# Shaping a minibinder against methylated-DNA–protein-cysteine methyltransferase

This site asks a binder to cover a helical surface rich in aromatic and aliphatic side chains while also accommodating the polar and charged groups on nearby strands and loops. The target is methylated-DNA–protein-cysteine methyltransferase from Alphaproteobacteria, and the binder is a 65-residue design with two helices.

Target sequence: MEQQRGAGYADVQQVVFRHRKFQAWCLDLIWLSTQFSQMPCISLETFIGPVSIEENHGNIIHVGWSHIDQRTSESKLLKEAREQIEAYFAERLTEFDLPLSPQGSPFQKTIWAEMSNIPHGQTRTYGNLATRANTSPRAVGRACSANPIPIIIPCHRVIGANGSGGYSGRGGLTTKIRLLNFERGQTHFP

Starting binder sequence: SDSDEPKLTEEQAEMFRKFMRNQLKELEERLKKGYISSHSYKNFSKAIEKMGEEMEQYLEDQLNQ

All structures and outcomes here come from computational prediction, with nothing measured in an experiment. Each candidate is built on, and compared with, the best design so far, called the reference. Mutations always refer to the binder.

## 1. F19S

F19S ranks about level with the starting design, which remains the reference. In the first helix, binder F19 lies against target C26, L29 and I30, whereas serine only grazes L29. The large ring appears dispensable here.

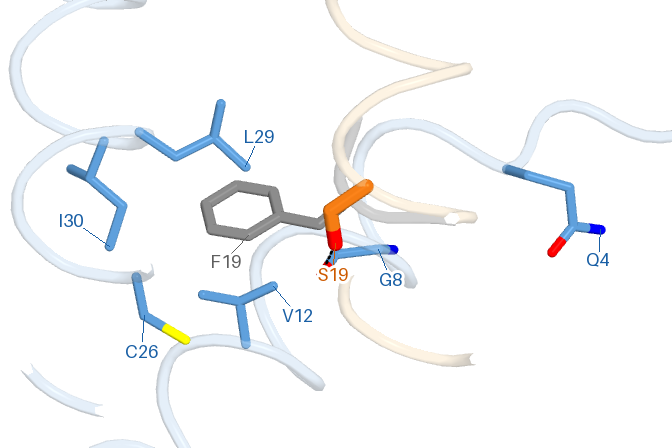
F19S is shown near target C26, L29 and I30, with the old side chain gray, the new one orange and target residues blue. These views use one predicted model apiece and draw its polar contacts as dashes; the text counts only contacts that most of the models share.

## 2. F19M/R30Q

F19M/R30Q ranks higher and becomes the reference. Methionine keeps nonpolar contact with target C26 and L29 but not I30. Glutamine stays against target F36, giving up arginine's hydrogen bond to that backbone and its contact with target S37. These losses do not explain the gain, and neither mutation can be credited alone.

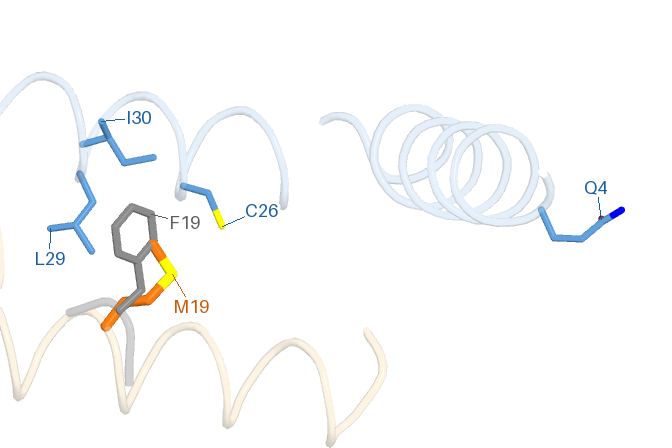
F19M is shown beside target C26, L29 and I30.

## 3. H39Y

With H39Y, the modelled interaction gets much stronger, and the mutation is carried forward. The histidine, in the binder's second helix, touches and hydrogen-bonds to target H62. Tyrosine loses that bond but rests against both H62 and target P148, suggesting that its larger ring covers these loops better. Elsewhere, binder M19 reaches target I30, binder I36 meets target M39, and binder Q30 hydrogen-bonds to target R71.

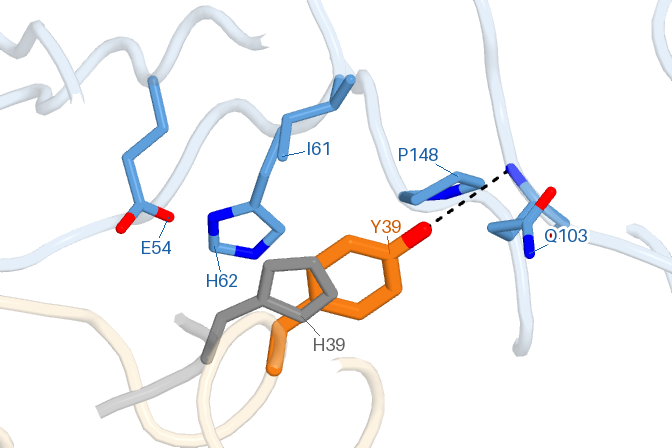
H39Y is shown with target E54, H62, Q103 and P148.

## 4. E26F

E26F scores below the reference and is dropped. Both side chains contact target F36 from the first helix, so the ring finds no new partner. Meanwhile, binder M19, Q23 and I36 lose contact with target I30, S33 and M39, respectively, perhaps because the extra bulk disturbs the fit.

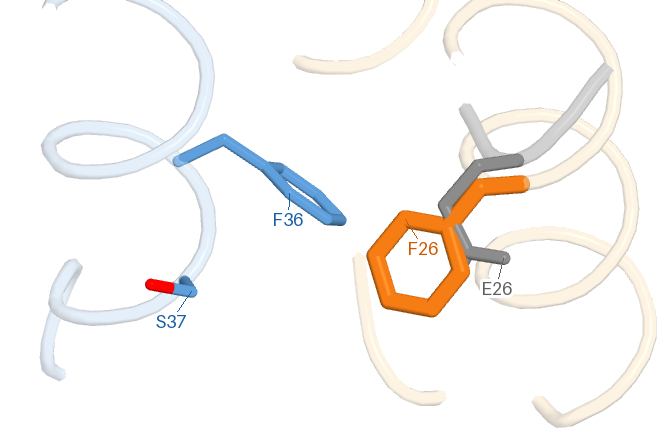
E26F appears beside target F36 and S37.

## 5. Y35E

Y35E ranks far lower. In the loop between the binder's helices, tyrosine lies against target D69 and R71. Glutamate forms a salt bridge with R71 but leaves D69, and binder Q30 loses its hydrogen bond to R71. A charge pair seems a poor substitute for the ring's broad surface.

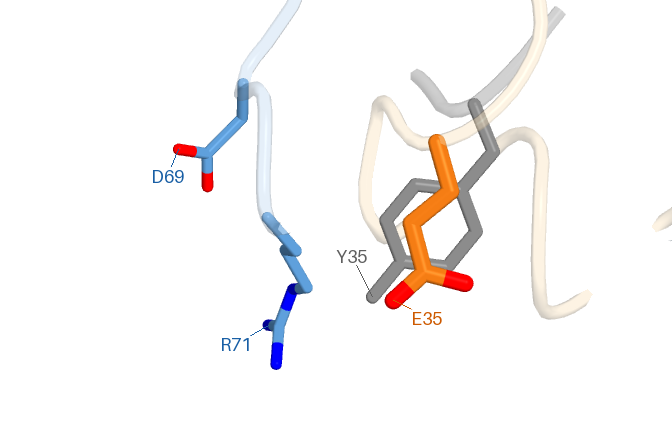
Y35E is shown with target D69 and R71.

## 6. E5L

E5L leaves the ranking essentially unchanged and is not kept. Near the binder's N-terminus, glutamate hydrogen-bonds to target H19 and the backbone of target R20 and K21, while leucine makes no lasting contact. Those bonds may be worth little because water can satisfy the same groups.

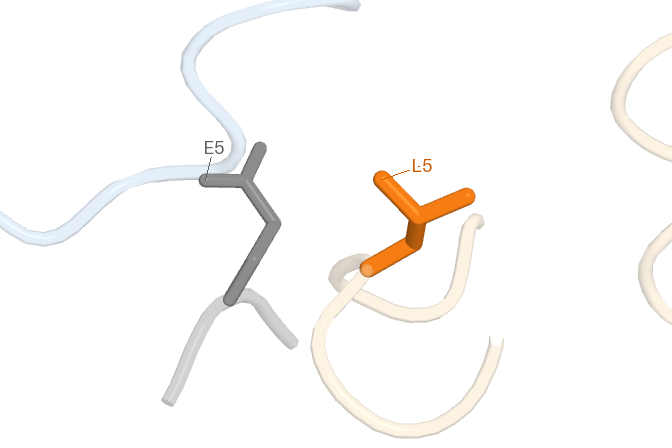
E5L is shown with the old binder overlaid on the new pose and no target residue near enough to draw.

## 7. F16E

F16E is expected to hurt binding greatly. From the first helix, phenylalanine covers target W25, C26 and L29. Glutamate loses L29, and binder M19 comes away from target C26 and I30. The likely cost is placing a charge, which prefers water, against a nonpolar patch.

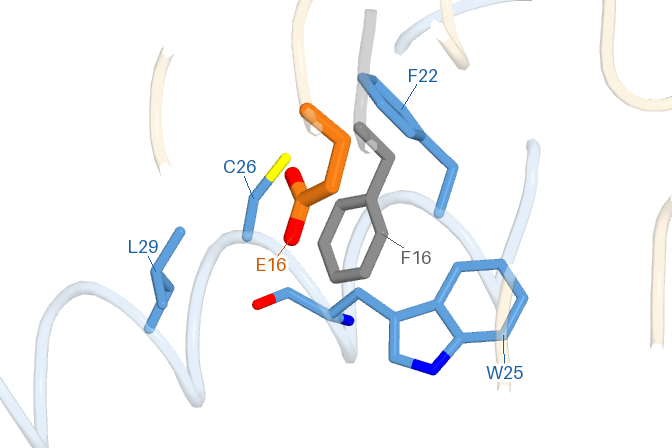
F16E is shown among target F22, W25, C26 and L29.

## 8. F44I

F44I scores far below the reference. In the second helix, binder F44 spans target L32, Q35, F36 and M39, but isoleucine reaches only F36. Hydrophobicity alone seems insufficient, since the short, branched side chain leaves much of this surface uncovered.

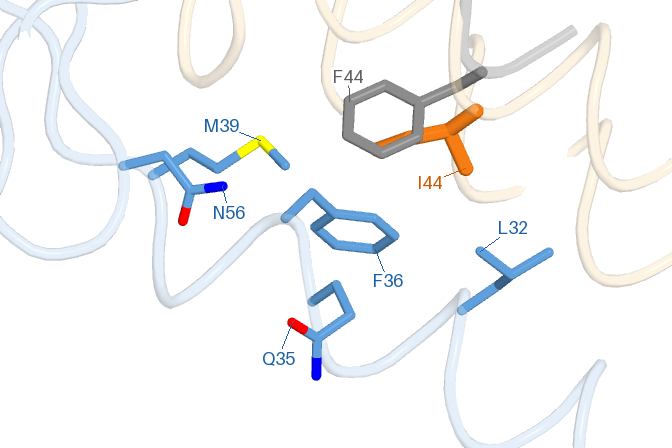
F44I appears with target L32, Q35, F36 and M39.

## 9. E5L/S40F

The modelled interaction gets much weaker with E5L/S40F. Leucine again loses the bonds around target H19. In the second helix, phenylalanine trades serine's hydrogen bond to target E54 for contact with target F36 and P40, while binder Q30 loses target F36 and R71. Because E5L alone is neutral, S40F is the likely cause, possibly by crowding a small polar position.

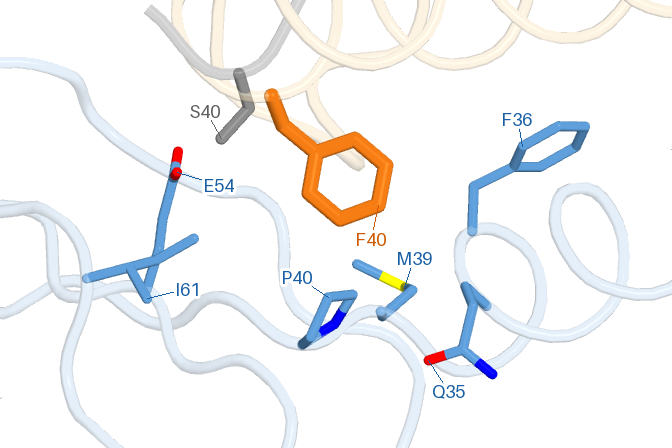
S40F is shown near target F36, M39, P40 and E54.

## 10. Q23T

Q23T scores above the reference and replaces it. Glutamine, in the first helix, contacts target L29 and S33, whereas threonine contacts target L29 and F36. Binder E26 now hydrogen-bonds to S33. The compact threonine may suit its nonpolar neighbours while leaving room for that bond.

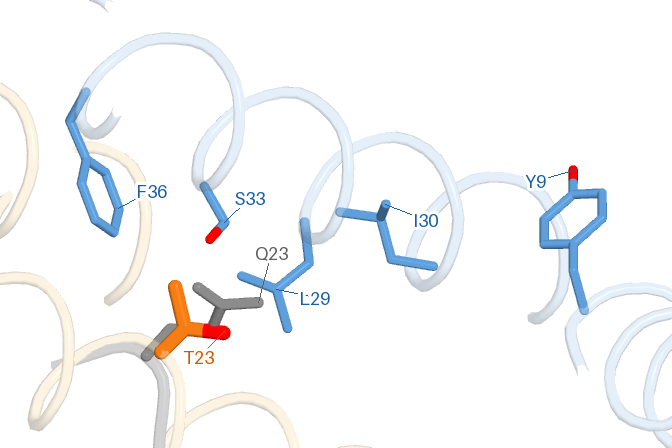
Q23T is shown with target L29, I30, S33 and F36.

## 11. F44L

F44L ranks far lower than the new reference. Like isoleucine, leucine keeps target F36 but loses L32, Q35 and M39. Hydrogen bonds from the binder S37 backbone to target E54 and from binder N43 to target Q103 also disappear. Moving the branch point evidently cannot replace the ring's reach.

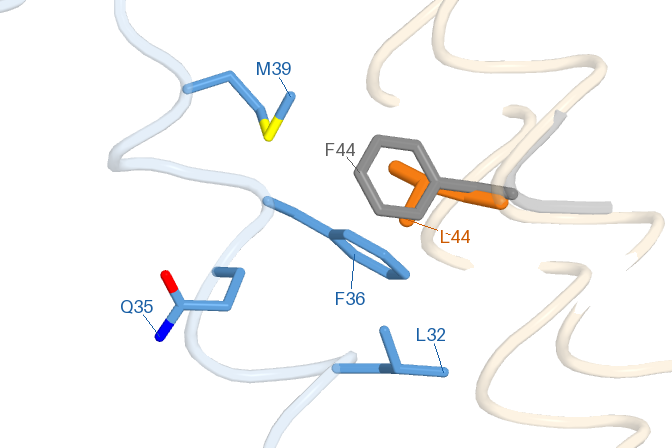
F44L appears among target L32, Q35, F36 and M39.

## 12. E26D/I36T

E26D/I36T makes the modelled interaction much weaker. The shorter aspartate loses glutamate's hydrogen bond to target S33 and contact with target F36. In the connecting loop, the more polar threonine loses isoleucine's contact with target M39. The binder also shifts, drawing its L8 and Q12 away from target F22. Either mutation, or both, could be responsible.

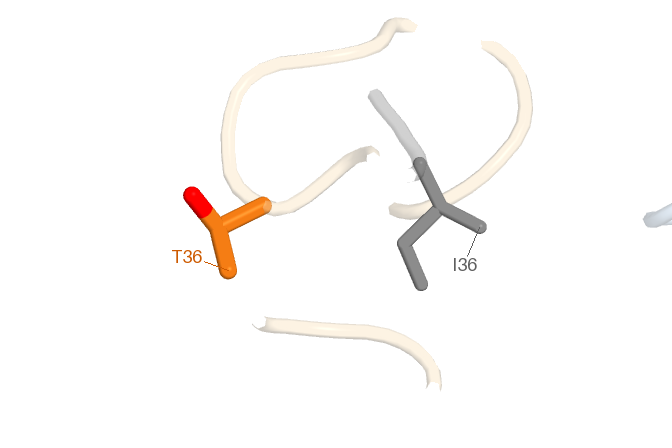
I36T is shown with the old binder superimposed on the new pose and no target residue within drawing range.

## 13. K7E/Q12S

K7E/Q12S scores about the same, so the reference stands. Binder position 7 only brushes target H19, whichever charge it carries. Serine at binder position 12 retains glutamine's contact with target F22, which binder F16 now also touches. Both mutated positions seem tolerant of these changes.

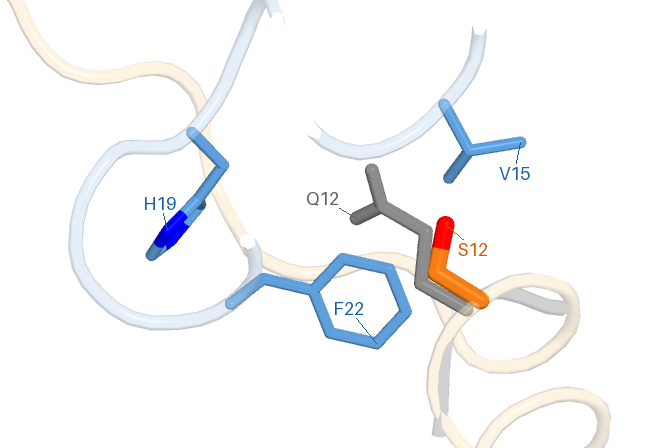
Q12S is shown beside target V15, H19 and F22.

## 14. Q12E/F44I

Q12E/F44I ranks far lower. Glutamate keeps target F22 and adds target V15, but isoleucine again retains only target F36 from the ring's contacts. Binder E26 also loses its bond to target S33. The result for F44I alone suggests that it accounts for the drop.

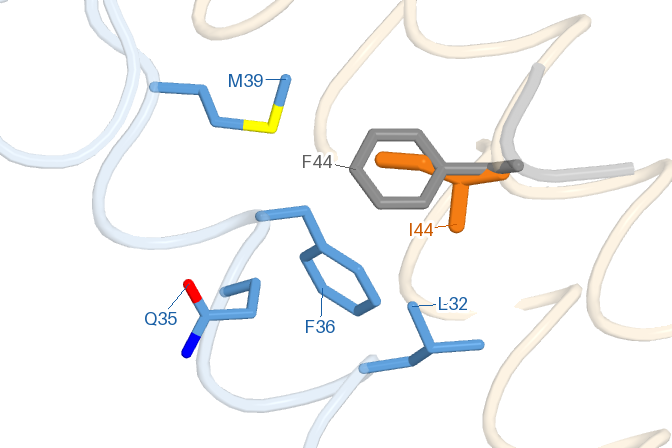
F44I is drawn against target L32, Q35, F36 and M39.

## 15. Q30E/F44V

Q30E/F44V is expected to hurt substantially. Glutamate stays against target F36 and turns glutamine's hydrogen bond with target R71 into a salt bridge. Valine, however, loses target L32 and Q35 and only skims F36 and M39. Given the other replacements of binder F44, the missing ring probably outweighs anything the charge pair offers.

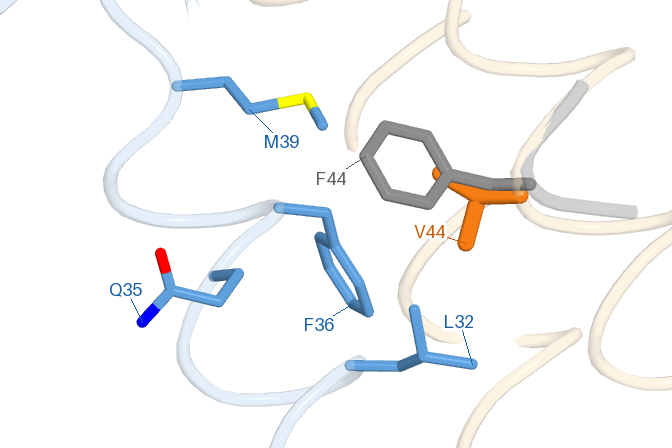
F44V is shown with target L32, Q35, F36 and M39.

## 16. T23L

T23L scores below the reference. Leucine keeps threonine's contacts with target L29 and F36 and extends to target S33, which loses its hydrogen bond from binder E26. Glutamine here also touches S33 with that bond absent, so longer side chains may obstruct it. Added contact need not mean a better fit.

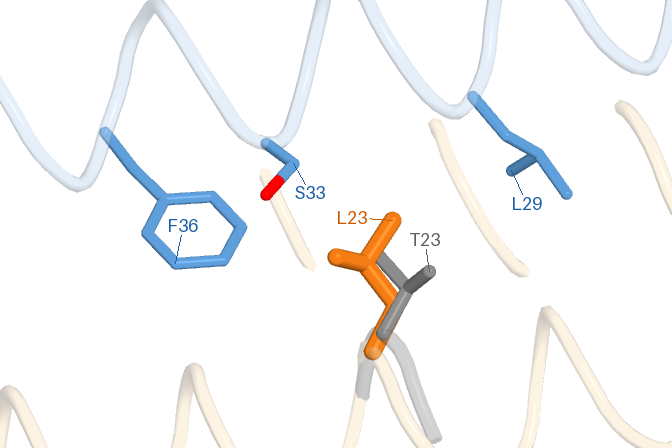
T23L appears beside target L29, S33 and F36.

## 17. P6E/Y39T

With P6E/Y39T, the modelled interaction gets far weaker. Binder position 6 keeps its backbone hydrogen bond to target H19. Threonine touches target H62 but, unlike tyrosine, misses P148, and binder N43 loses its bond to target Q103. Together with H39Y, this points toward the lost tyrosine, although P6E may contribute.

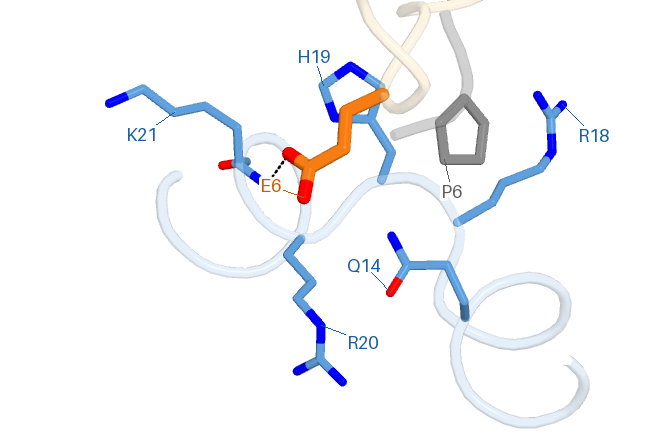
P6E is shown near target R18, H19, R20 and K21, with the old binder overlaid on the new pose.

## 18. K7P/M20V

K7P/M20V ranks level with the reference and is not adopted. Before and after, binder position 7 only grazes target H19, and binder position 20 does the same with target L29. Such marginal contacts probably leave little to gain or lose.

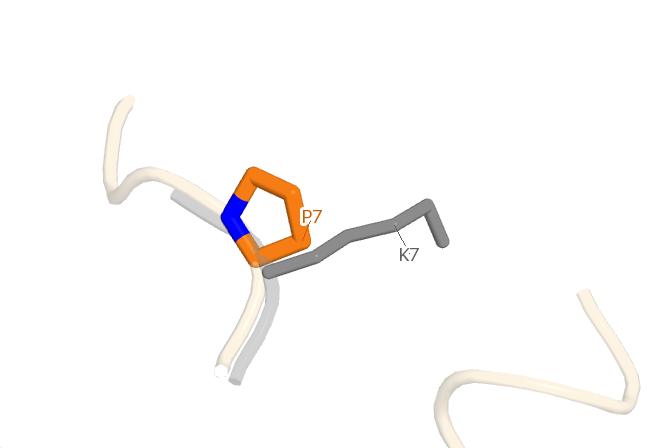
K7P is shown with no target residue close enough to draw.

## The best design and what this target wants

The best design is candidate 10, which carries F19M/Q23T/R30Q/H39Y. It ranks far higher than the start, and its interface is predicted with confidence.

Final binder sequence: SDSDEPKLTEEQAEMFRKMMRNTLKELEEQLKKGYISSYSYKNFSKAIEKMGEEMEQYLEDQLNQ

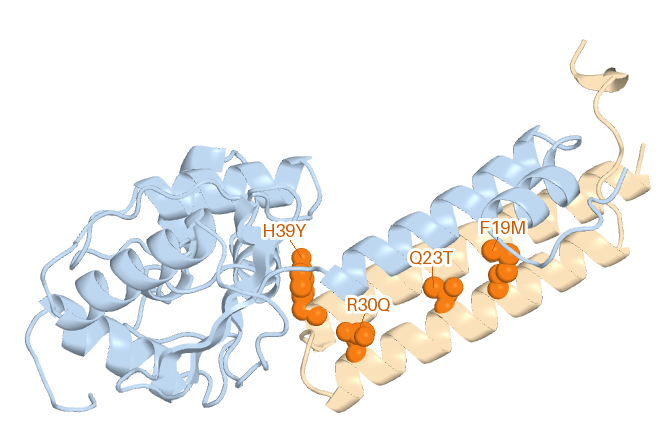
The whole final complex shows the target in pale blue and the binder in pale orange, with side chains that differ from the start as orange spheres.

The predictions favor aromatic side chains at the binder's main anchors: F16 on target W25, C26 and L29; F44 across target L32, Q35, F36 and M39; Y35 against target D69 and R71; and Y39 on target H62 and P148. Around these, they favor a compact binder T23, with binder E26 bonding to target S33, and probably a small, polar binder S40 facing target E54. Binder M19 and Q30 are supported only as a pair, while binder positions 5, 7, 12 and 20 appear more permissive.

The predictions argue against a negative charge at binder position 16 or 35, smaller aliphatic residues at 44, and added bulk at 23, 26 or probably 40. They also disfavor shortening binder E26 and I36 together. On this surface, a new salt bridge is not expected to repay the loss of a well-placed ring.